# A nanobody against Methanolobus acylphosphatase

The starting design is a 126-residue nanobody (VHH) that sits against a strand and a neighbouring helix of an acylphosphatase from Methanolobus. Structures and the effect of each sequence change are computed here, not measured.

Target: MKKRAEIIIHGRVQKAGFRDFIDEIAFDLDLNGRVRNLDDGTVQVICEGEDSSITILLEKVNITQYPIKVMSIDVVYKEPTGEYSTFDIIREEDLKEAMYEKIDTMVMHLRGICLSP

Starting nanobody: QVQLQESGGGLVAAGGSLRLSCAASGNTFNINVMGWYRQAPGKERELVASITTGGIRVYADSVKGRFTISRDNAKNTVYLAMASLKPEDTAVYYCAAEDRKVDIIRLAYEEYYDYWGQGTQVTVSS

Modelled complex:
């Protein structure tokens, strides 16, 4: 059965390689979605796919292997939205770059409006 | 072979808090998943929250952020801390436990739970 899981991973989890580890597991399980670090120190995973595959992902990411220590994992199951066609790692630098590009486009639009009266 | 005893239910005003407990006794060696289900009048029984020995926790969307499940593995006891209670939370709350070593843990599916408590009433007045 296809499901959506919204997952929050707590612990010492915002360390190099952990999001890539999760991405590899999602790829092996044919799960779509995303993984990202949140400002509160947690890791967010949103994934859609077979509920059995989601369960395997949850078990595999629940590790203690220095420097990673997962202390708890919170999950909410929902109906899939179909909004993801891949599984992607969202990195802070990519988010900042996307925000910068959106701001630049808005500034150029505003400048274009002013120059075309 | 495993008995579940709930406690902590009762009447509380909206916005209030309660803490449910469920202790497992008997042959508890293989208990991996424990959780809480609830059944309101005229509704189907639904998952509230569940937790593995390894700390994977599943919440119903309706209780996320208000309820916290926790577990003392040494005592085989699961707790449900309920905050910001609403009249819609009024239900009989059942403790449930699963005692199999399976490769796949289906925390949201009640058919995987082998043992059930008698239930404890939670009533939230407006």
């Amino acid at each position: 059965m296809k499901k959506r899981a919204e997952i929050i991973i707590h612990g010492r989890v915002q360390k190099a390689g952990f999001r890539d580890f999760i991405d590899e597991i999602a790829f092996d399980l044919d799960l779509n979605g995303r993984v990202r670090n949140l400002d509160d120190g947690t890791v967010q995973v949103i994934c859609e796919g077979e509920d059995s595959s989601i369960t395997i992902l949850l078990e595999k990411v629940n590790i203690t292997q220095y420097p990673i220590k997962v202390m708890s994992i919170d999950v909410v199951y929902k109906e899939p939205t179909g909004e993801y066609s891949t599984f992607d790692i969202i990195r802070e630098e990519d988010l900042k770059e996307a925000m910068y590009e959106k701001i630049d486009t808005m500034v150029m639009h505003l400048r274009g409006i002013c120059l075309s009266p | 072979q495993v008995q579940l005893q709930e406690s902590g239910g009762g009447l509380v005003a909206a916005g209030g808090s309660l803490r449910l407990s469920c202790a497992a006794s008997g042959n508890t060696f293989n208990i991996n998943v424990m959780g809480w289900y609830r059944q309101a009048p005229g509704k189907e029984r639904e998952l509230v929250a569940s937790i593995t020995t390894g700390g994977i926790r599943v919440y119903a969307d309706s209780v996320k952020g208000r309820f916290t499940i926790s577990r003392d593995n040494a005592k085989n006891t699961v707790y449900l801390a309920m905050a910001s209670l609403k009249p819609e939370d009024t239900a009989v709350y059942y403790c449930a436990a699963e005692d199999r070593k399976v490769d796949i843990i289906r925390l949201a599916y009640e058919e995987y739970y082998d043992y059930w408590g008698q239930g404890t009433q939670v009533t939230v007045s407006s």

Numbering is sequential along each chain rather than by an antibody scheme. The binder's CDR2 pairs with the target strand, with Gly55, Arg57 and Tyr59 making backbone hydrogen bonds to target Ile73 and Val75. The binder's framework residues Asp61 and Lys64 meet target Val76 and Lys78, while CDR3 reaches target Tyr77 and the helix at Asp51, Thr55 and Glu59. Each mutant is built on, and compared with, the current lead, which at first is the starting design.

## The middle of CDR2

The I56L mutant is predicted to bind far more weakly than the current lead. Binder Ile56 rests against target Leu58 and Ile73, bridging helix and strand, whereas the mutant has no reliable placement on the target. Leucine is similarly hydrophobic but branches one carbon further out, so shape probably matters here.

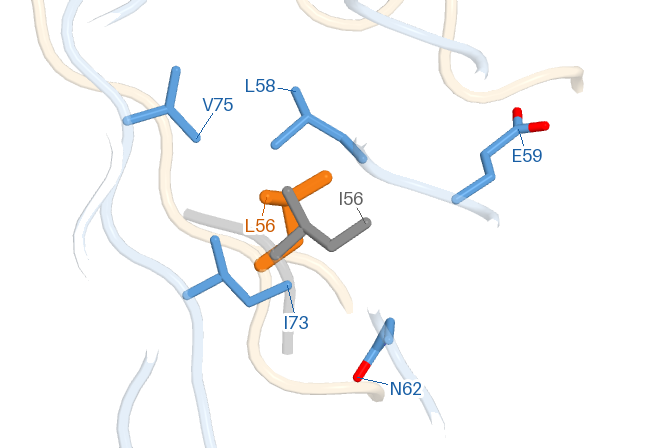
I56L near target Leu58 and Ile73, with the old side chain in gray, the new one in orange and target residues in blue. Only one of the repeated predictions is pictured each time, with dashes for its possible hydrogen bonds; a bond that most other predictions lack is treated as absent in the text.

R57P pushes predicted binding sharply downward. Binder Arg57 hydrogen-bonds to target Ser72, forms a salt bridge with Asp74 and pairs its backbone with Ile73 and Val75. The mutant's position is uncertain, plausibly because proline lacks both the charge and the backbone NH needed for strand pairing.

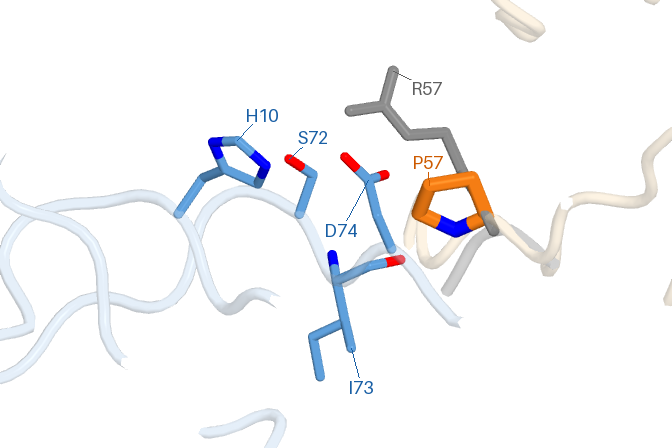
R57P laid onto the earlier design's pose, beside target Ser72, Ile73 and Asp74.

## Along the target strand to Tyr77

Given A108T, the binder is expected to bind about as well as before, so the lead is unchanged. Alanine and threonine both touch target Tyr77 from this CDR3 position, and the added methyl and hydroxyl find no new partner.

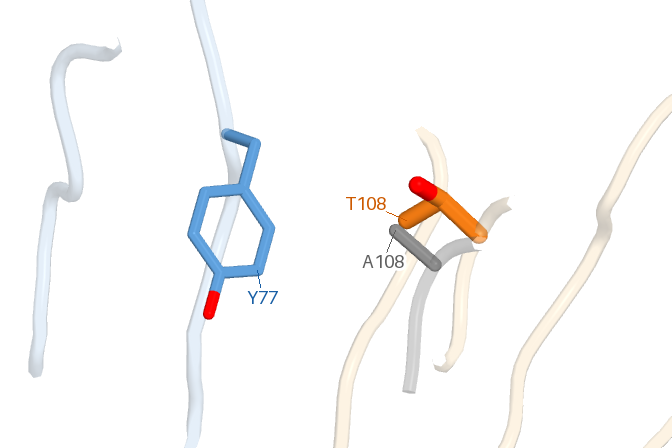
A108T beside target Tyr77.

The sequence containing Y59G is predicted to bind more loosely. The backbone bond to target Val75 survives, but the ring's contact with target Asp74 goes, as does binder Lys64's contact with target Val76. The tyrosine seems to supply surface and to steady its neighbours.

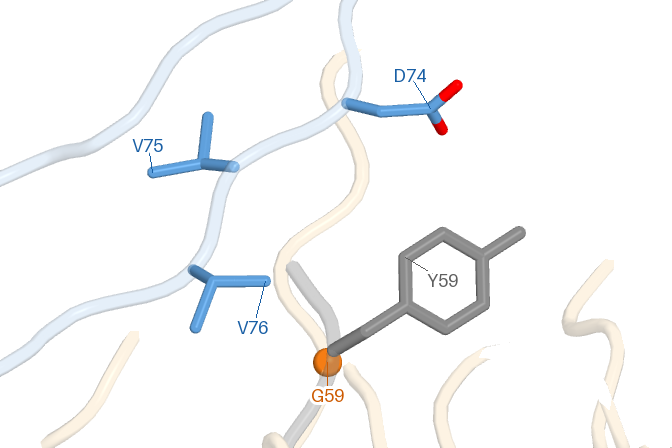
Y59G beside target Asp74, Val75 and Val76.

A108L is predicted to enhance affinity, and it becomes the current lead. The partner is still target Tyr77, but leucine's larger nonpolar side chain probably covers more of the aromatic ring than alanine does.

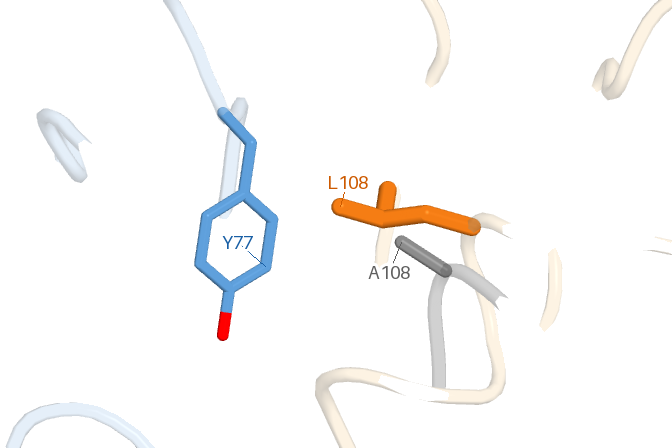
A108L beside target Tyr77.

## The CDR3 loop away from the target

For D103Y, computed affinity is far down. Neither aspartate nor tyrosine touches the target consistently, and the only contact change is a new one between binder Ile56 and target Glu59. The contacts do not explain the drop, though an effect on the loop's shape is possible.

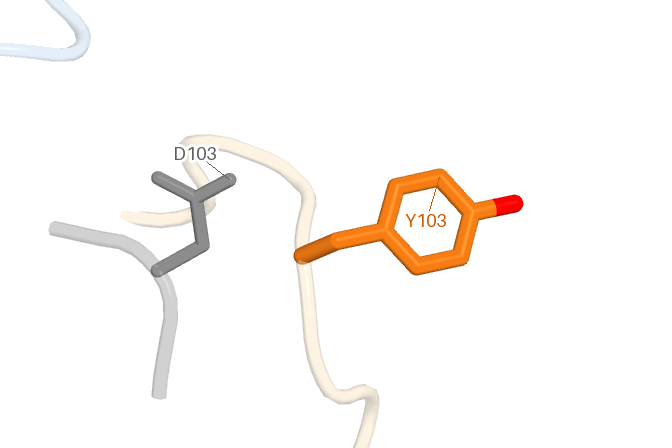
D103Y with the old binder laid onto the new pose, and no target residue near enough to be drawn.

## CDR2 and its CDR3 neighbours

The V58T mutant is predicted to bind much more weakly than the current lead. Binder Val58 lies against target Tyr77, and with threonine the complex has no dependable arrangement. The two side chains are nearly the same shape, which suggests that a hydroxyl is poorly tolerated in place of this methyl.

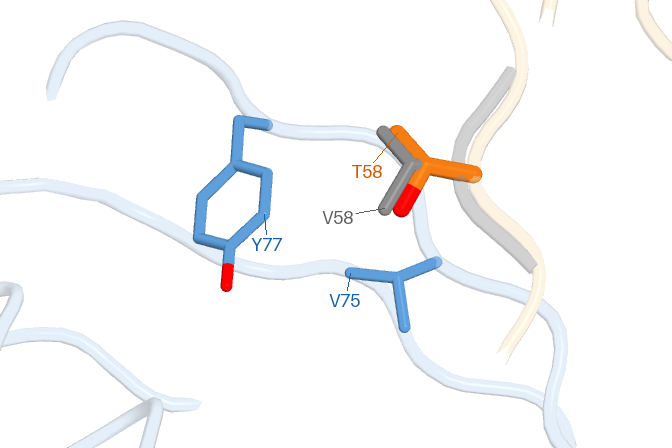
V58T laid onto the earlier design's pose, near target Val75 and Tyr77.

G55N pushes predicted binding strongly upward and joins Leu108 in the current lead. Glycine offers only a backbone bond to target Ile73. Asparagine keeps that bond, adds a hydrogen bond to the backbone of target Met71 and rests against Ser72. In effect, it seems to extend the pairing along the strand.

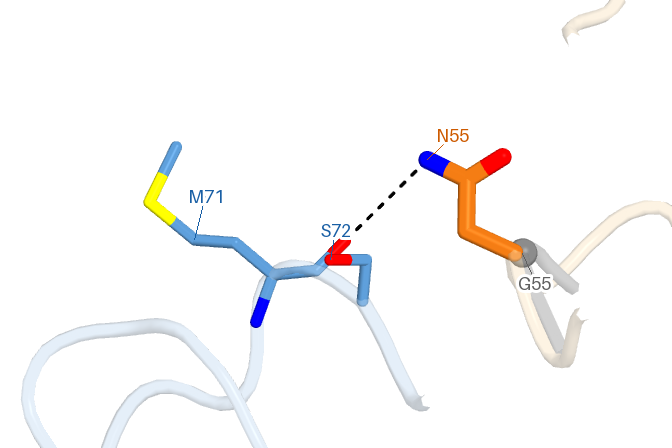
G55N beside target Met71 and Ser72.

Given I56D, the binder is expected to bind far worse. Isoleucine's fit against target Leu58 and Ile73 gives way to an uncertain pose. A carboxylate would be costly to bury among these nonpolar side chains, and nearby target Glu59 may repel it.

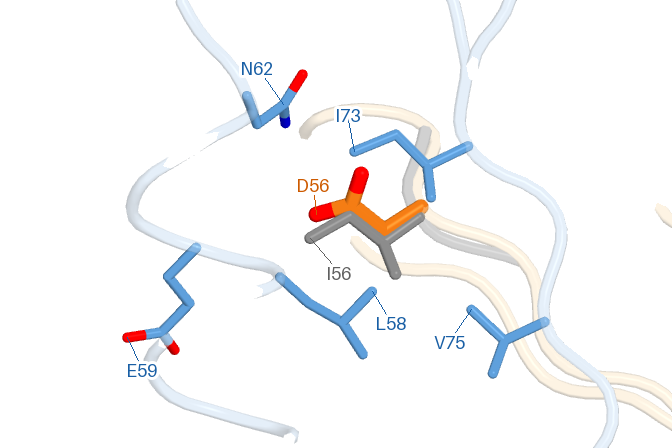
I56D laid onto the earlier design's pose, near target Leu58, Glu59 and Ile73.

The sequence containing I56L/L108W is predicted to bind far more loosely. Binder Leu56 does reach target Leu58 and Ile73 this time. In the lead, binder Leu108 now touches both target Lys3 and Tyr77, and tryptophan keeps only Tyr77. Since I56L is already unfavorable alone, the tryptophan's share of the loss is unclear.

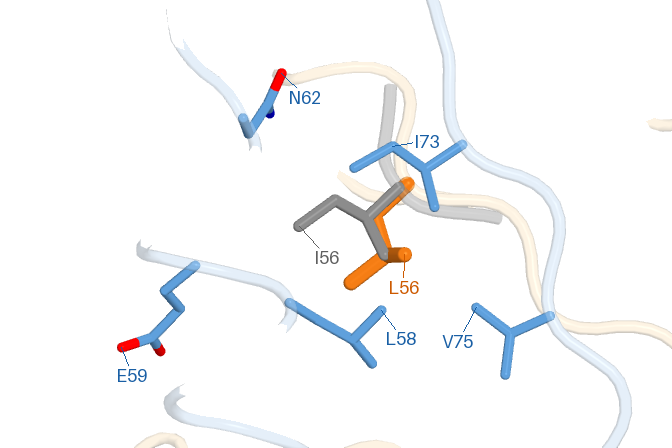
The I56L substitution of I56L/L108W, near target Leu58 and Ile73.

## CDR3 across the helix and Tyr77

I104P/L108I is predicted to enhance affinity, and both substitutions enter the current lead. By this stage binder Ile104 has no consistent target contact, whereas proline sits on the target helix at Ser52, Thr55 and Ile56, and may also stiffen the loop. Binder Ile108 keeps target Tyr77 but not Lys3, and binder Asp103 comes near the like-charged target Glu59. The proline's new contacts are an appealing explanation, but the two substitutions cannot be credited separately.

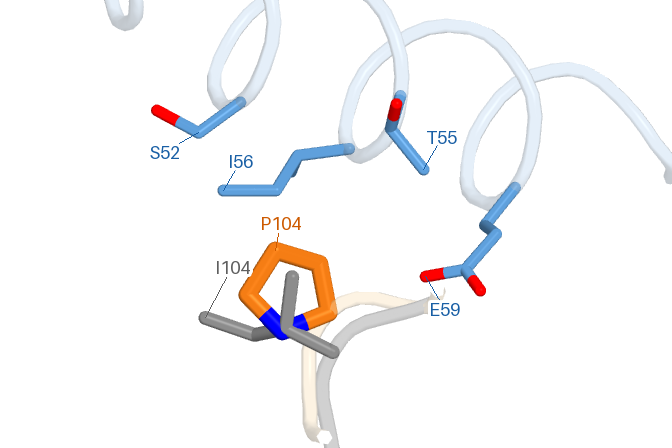
The I104P substitution of I104P/L108I, beside target Ser52, Thr55 and Ile56.

For I108M, computed affinity is down. Methionine still touches target Tyr77, but binder Ile56 loses target Glu59, binder Pro104 loses target Ile56, and binder Asp103 moves away from target Glu59. The longer, more flexible side chain may shift how the binder sits on the helix.

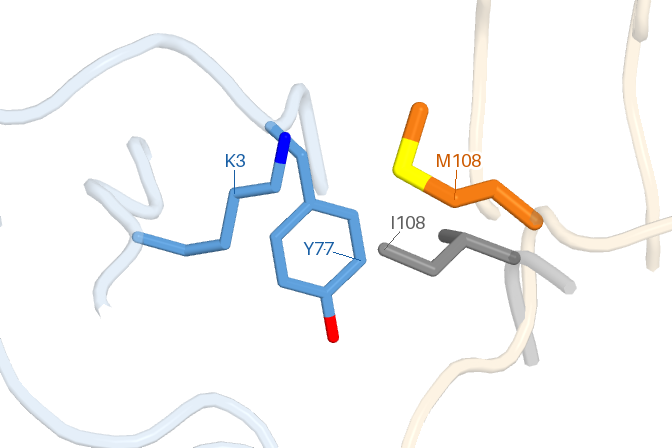
I108M near target Lys3 and Tyr77.

## The flanks of the strand pairing

The N55G/I108R mutant is predicted to bind far more weakly than the current lead. Glycine gives up the contacts with target Met71 and Ser72. Arginine keeps target Tyr77 and forms a salt bridge with Asp51, but also brings its positive charge close to target Lys3. The same helix contacts disappear as with methionine, and the new salt bridge evidently does not offset the combined changes.

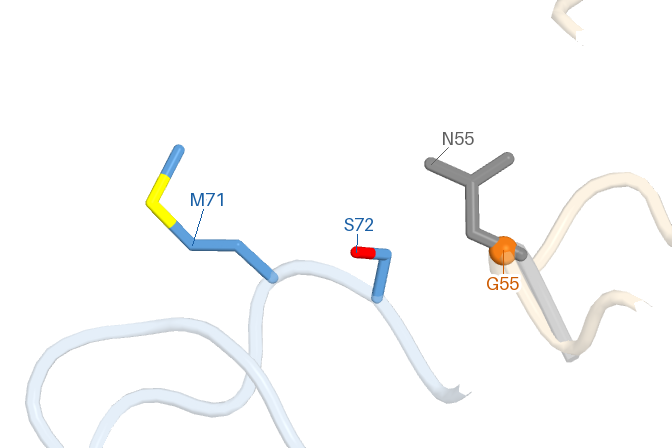
The N55G substitution of N55G/I108R, beside target Met71 and Ser72.

I56L, now alone on the current lead, pushes predicted binding downward. Leucine keeps target Leu58 and Ile73 but misses Glu59, which isoleucine also touches in this design. The penalty is milder than on the starting design, yet again points to a preference for isoleucine's shape.

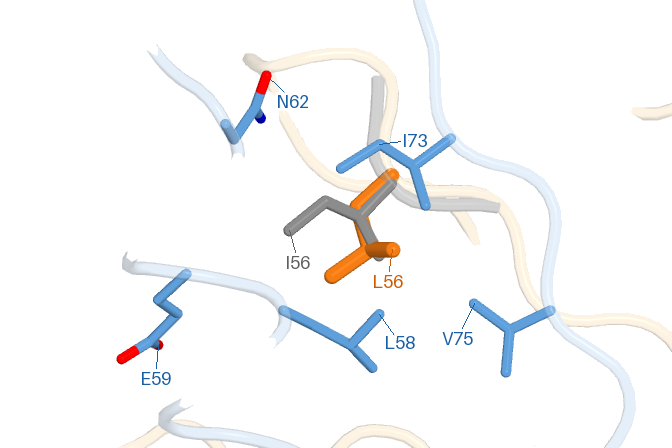
I56L near target Leu58, Glu59 and Ile73.

Given I108V, the binder is predicted to bind worse. Both residues contact target Tyr77, so a change of partners does not explain the result. Valine is one carbon smaller and may simply cover less of the ring.

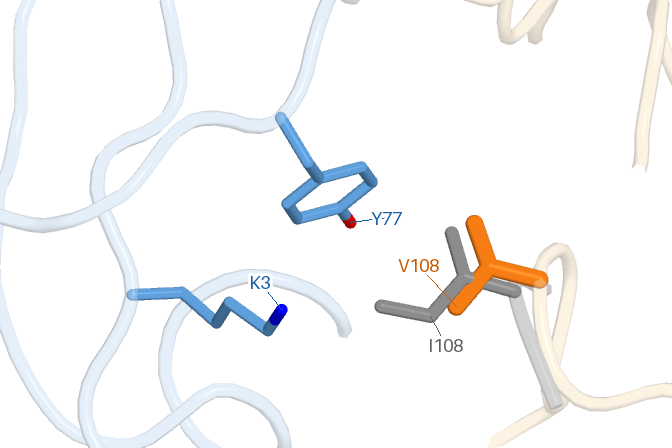
I108V near target Lys3 and Tyr77.

The sequence containing Y59W is predicted to bind much more loosely. Tryptophan keeps the contact with target Asp74 and the backbone bond to Val75, while binder Ile56 loses target Glu59. That small difference hardly accounts for so large a drop, although the bulkier ring may disturb the seating of CDR2.

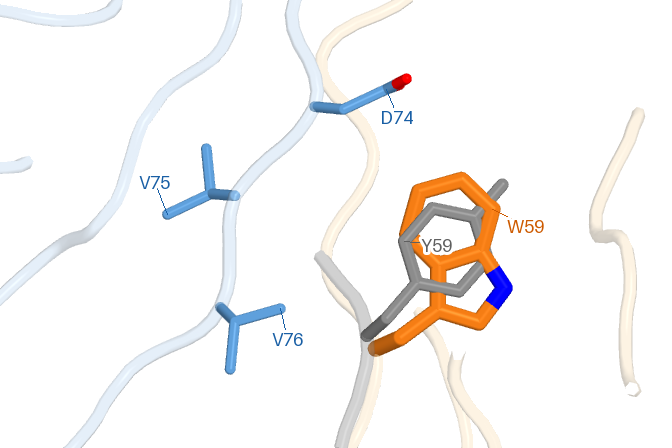
Y59W beside target Asp74, Val75 and Val76.

## The helix and the start of the strand

P104I/Y109R is predicted to reduce affinity. Isoleucine loses the proline's hold on target Ser52, Thr55 and Ile56. Binder Tyr109 both hydrogen-bonds to and lies against target Asp51, and arginine replaces this with a salt bridge. Elsewhere, binder Ile56 gains target Asn62 and binder Ile108 gains target Lys3, while binder Tyr59 loses target Asp74. The result is consistent with a useful proline, but either substitution could be responsible.

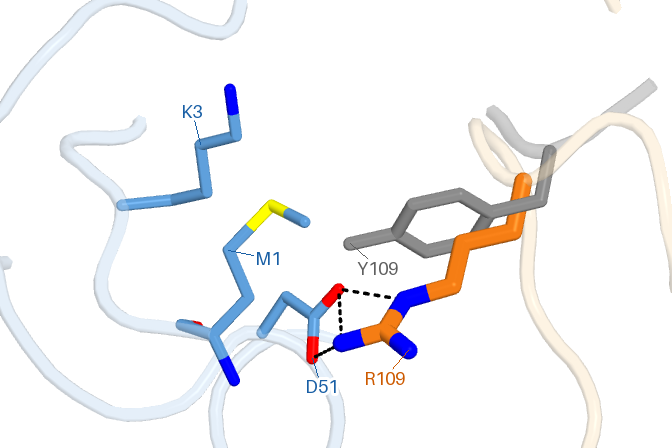
The Y109R substitution of P104I/Y109R, near target Met1, Lys3 and Asp51.

For N55G alone, computed affinity is down. The backbone bond to target Ile73 remains while the Met71 and Ser72 contacts vanish, which supports the value of the asparagine side chain. The loss is smaller than for N55G/I108R on the same lead, suggesting that Arg108 carries a cost of its own.

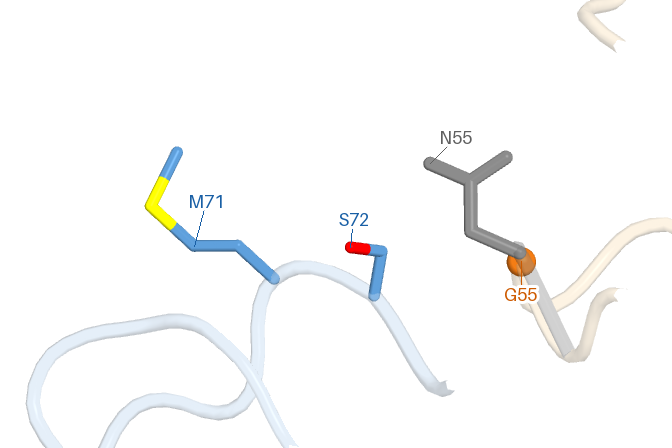
N55G beside target Met71 and Ser72.

## The whole interface

The best design overall carries G55N/I104P/A108I. It has a confidently modelled interface and is predicted to bind far better than the starting design.

Final nanobody: QVQLQESGGGLVAAGGSLRLSCAASGNTFNINVMGWYRQAPGKERELVASITTGNIRVYADSVKGRFTISRDNAKNTVYLAMASLKPEDTAVYYCAAEDRKVDPIRLIYEEYYDYWGQGTQVTVSS

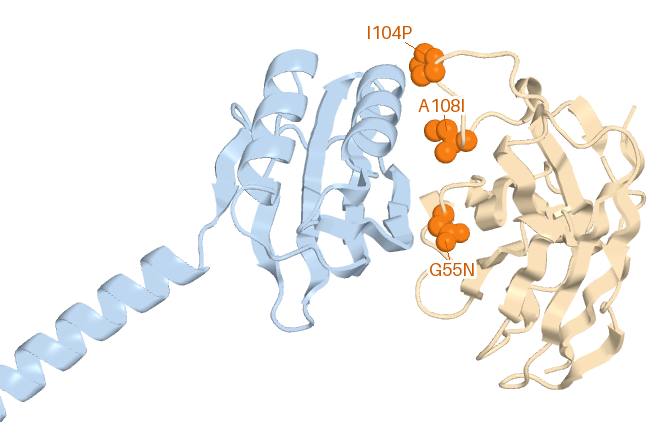
The final complex, with the target in pale blue, the binder in pale orange and the side chains that differ from the start as orange spheres.

## What this target wants

The predictions favor a binder whose CDR2 pairs with the target strand at Ile73 and Val75, with closely fitted side chains along it. In the binder, that means asparagine at 55 to reach the target's Met71 backbone, isoleucine at 56 against Leu58 and Ile73, arginine at 57 opposite Asp74, valine at 58 against Tyr77 and tyrosine at 59 over Asp74. The framework's Asp61 forms a salt bridge with target Lys78 in both the starting and final designs, but its contribution is untested.

In CDR3, the predictions favor a medium-sized, branched, nonpolar residue at 108, leucine or isoleucine, against target Tyr77. They also favor keeping Pro104 on the helix and Tyr109 at target Asp51, though neither is tested in isolation.

The predictions argue against proline at binder position 57, aspartate or even leucine at 56, threonine at 58, and glycine or tryptophan at 59. At 108, smaller residues and the long methionine or arginine appear less suitable, even when arginine gains a salt bridge. Binder Asp103 is best not replaced by tyrosine, a reminder that a residue can matter without making any favorable contact with the target.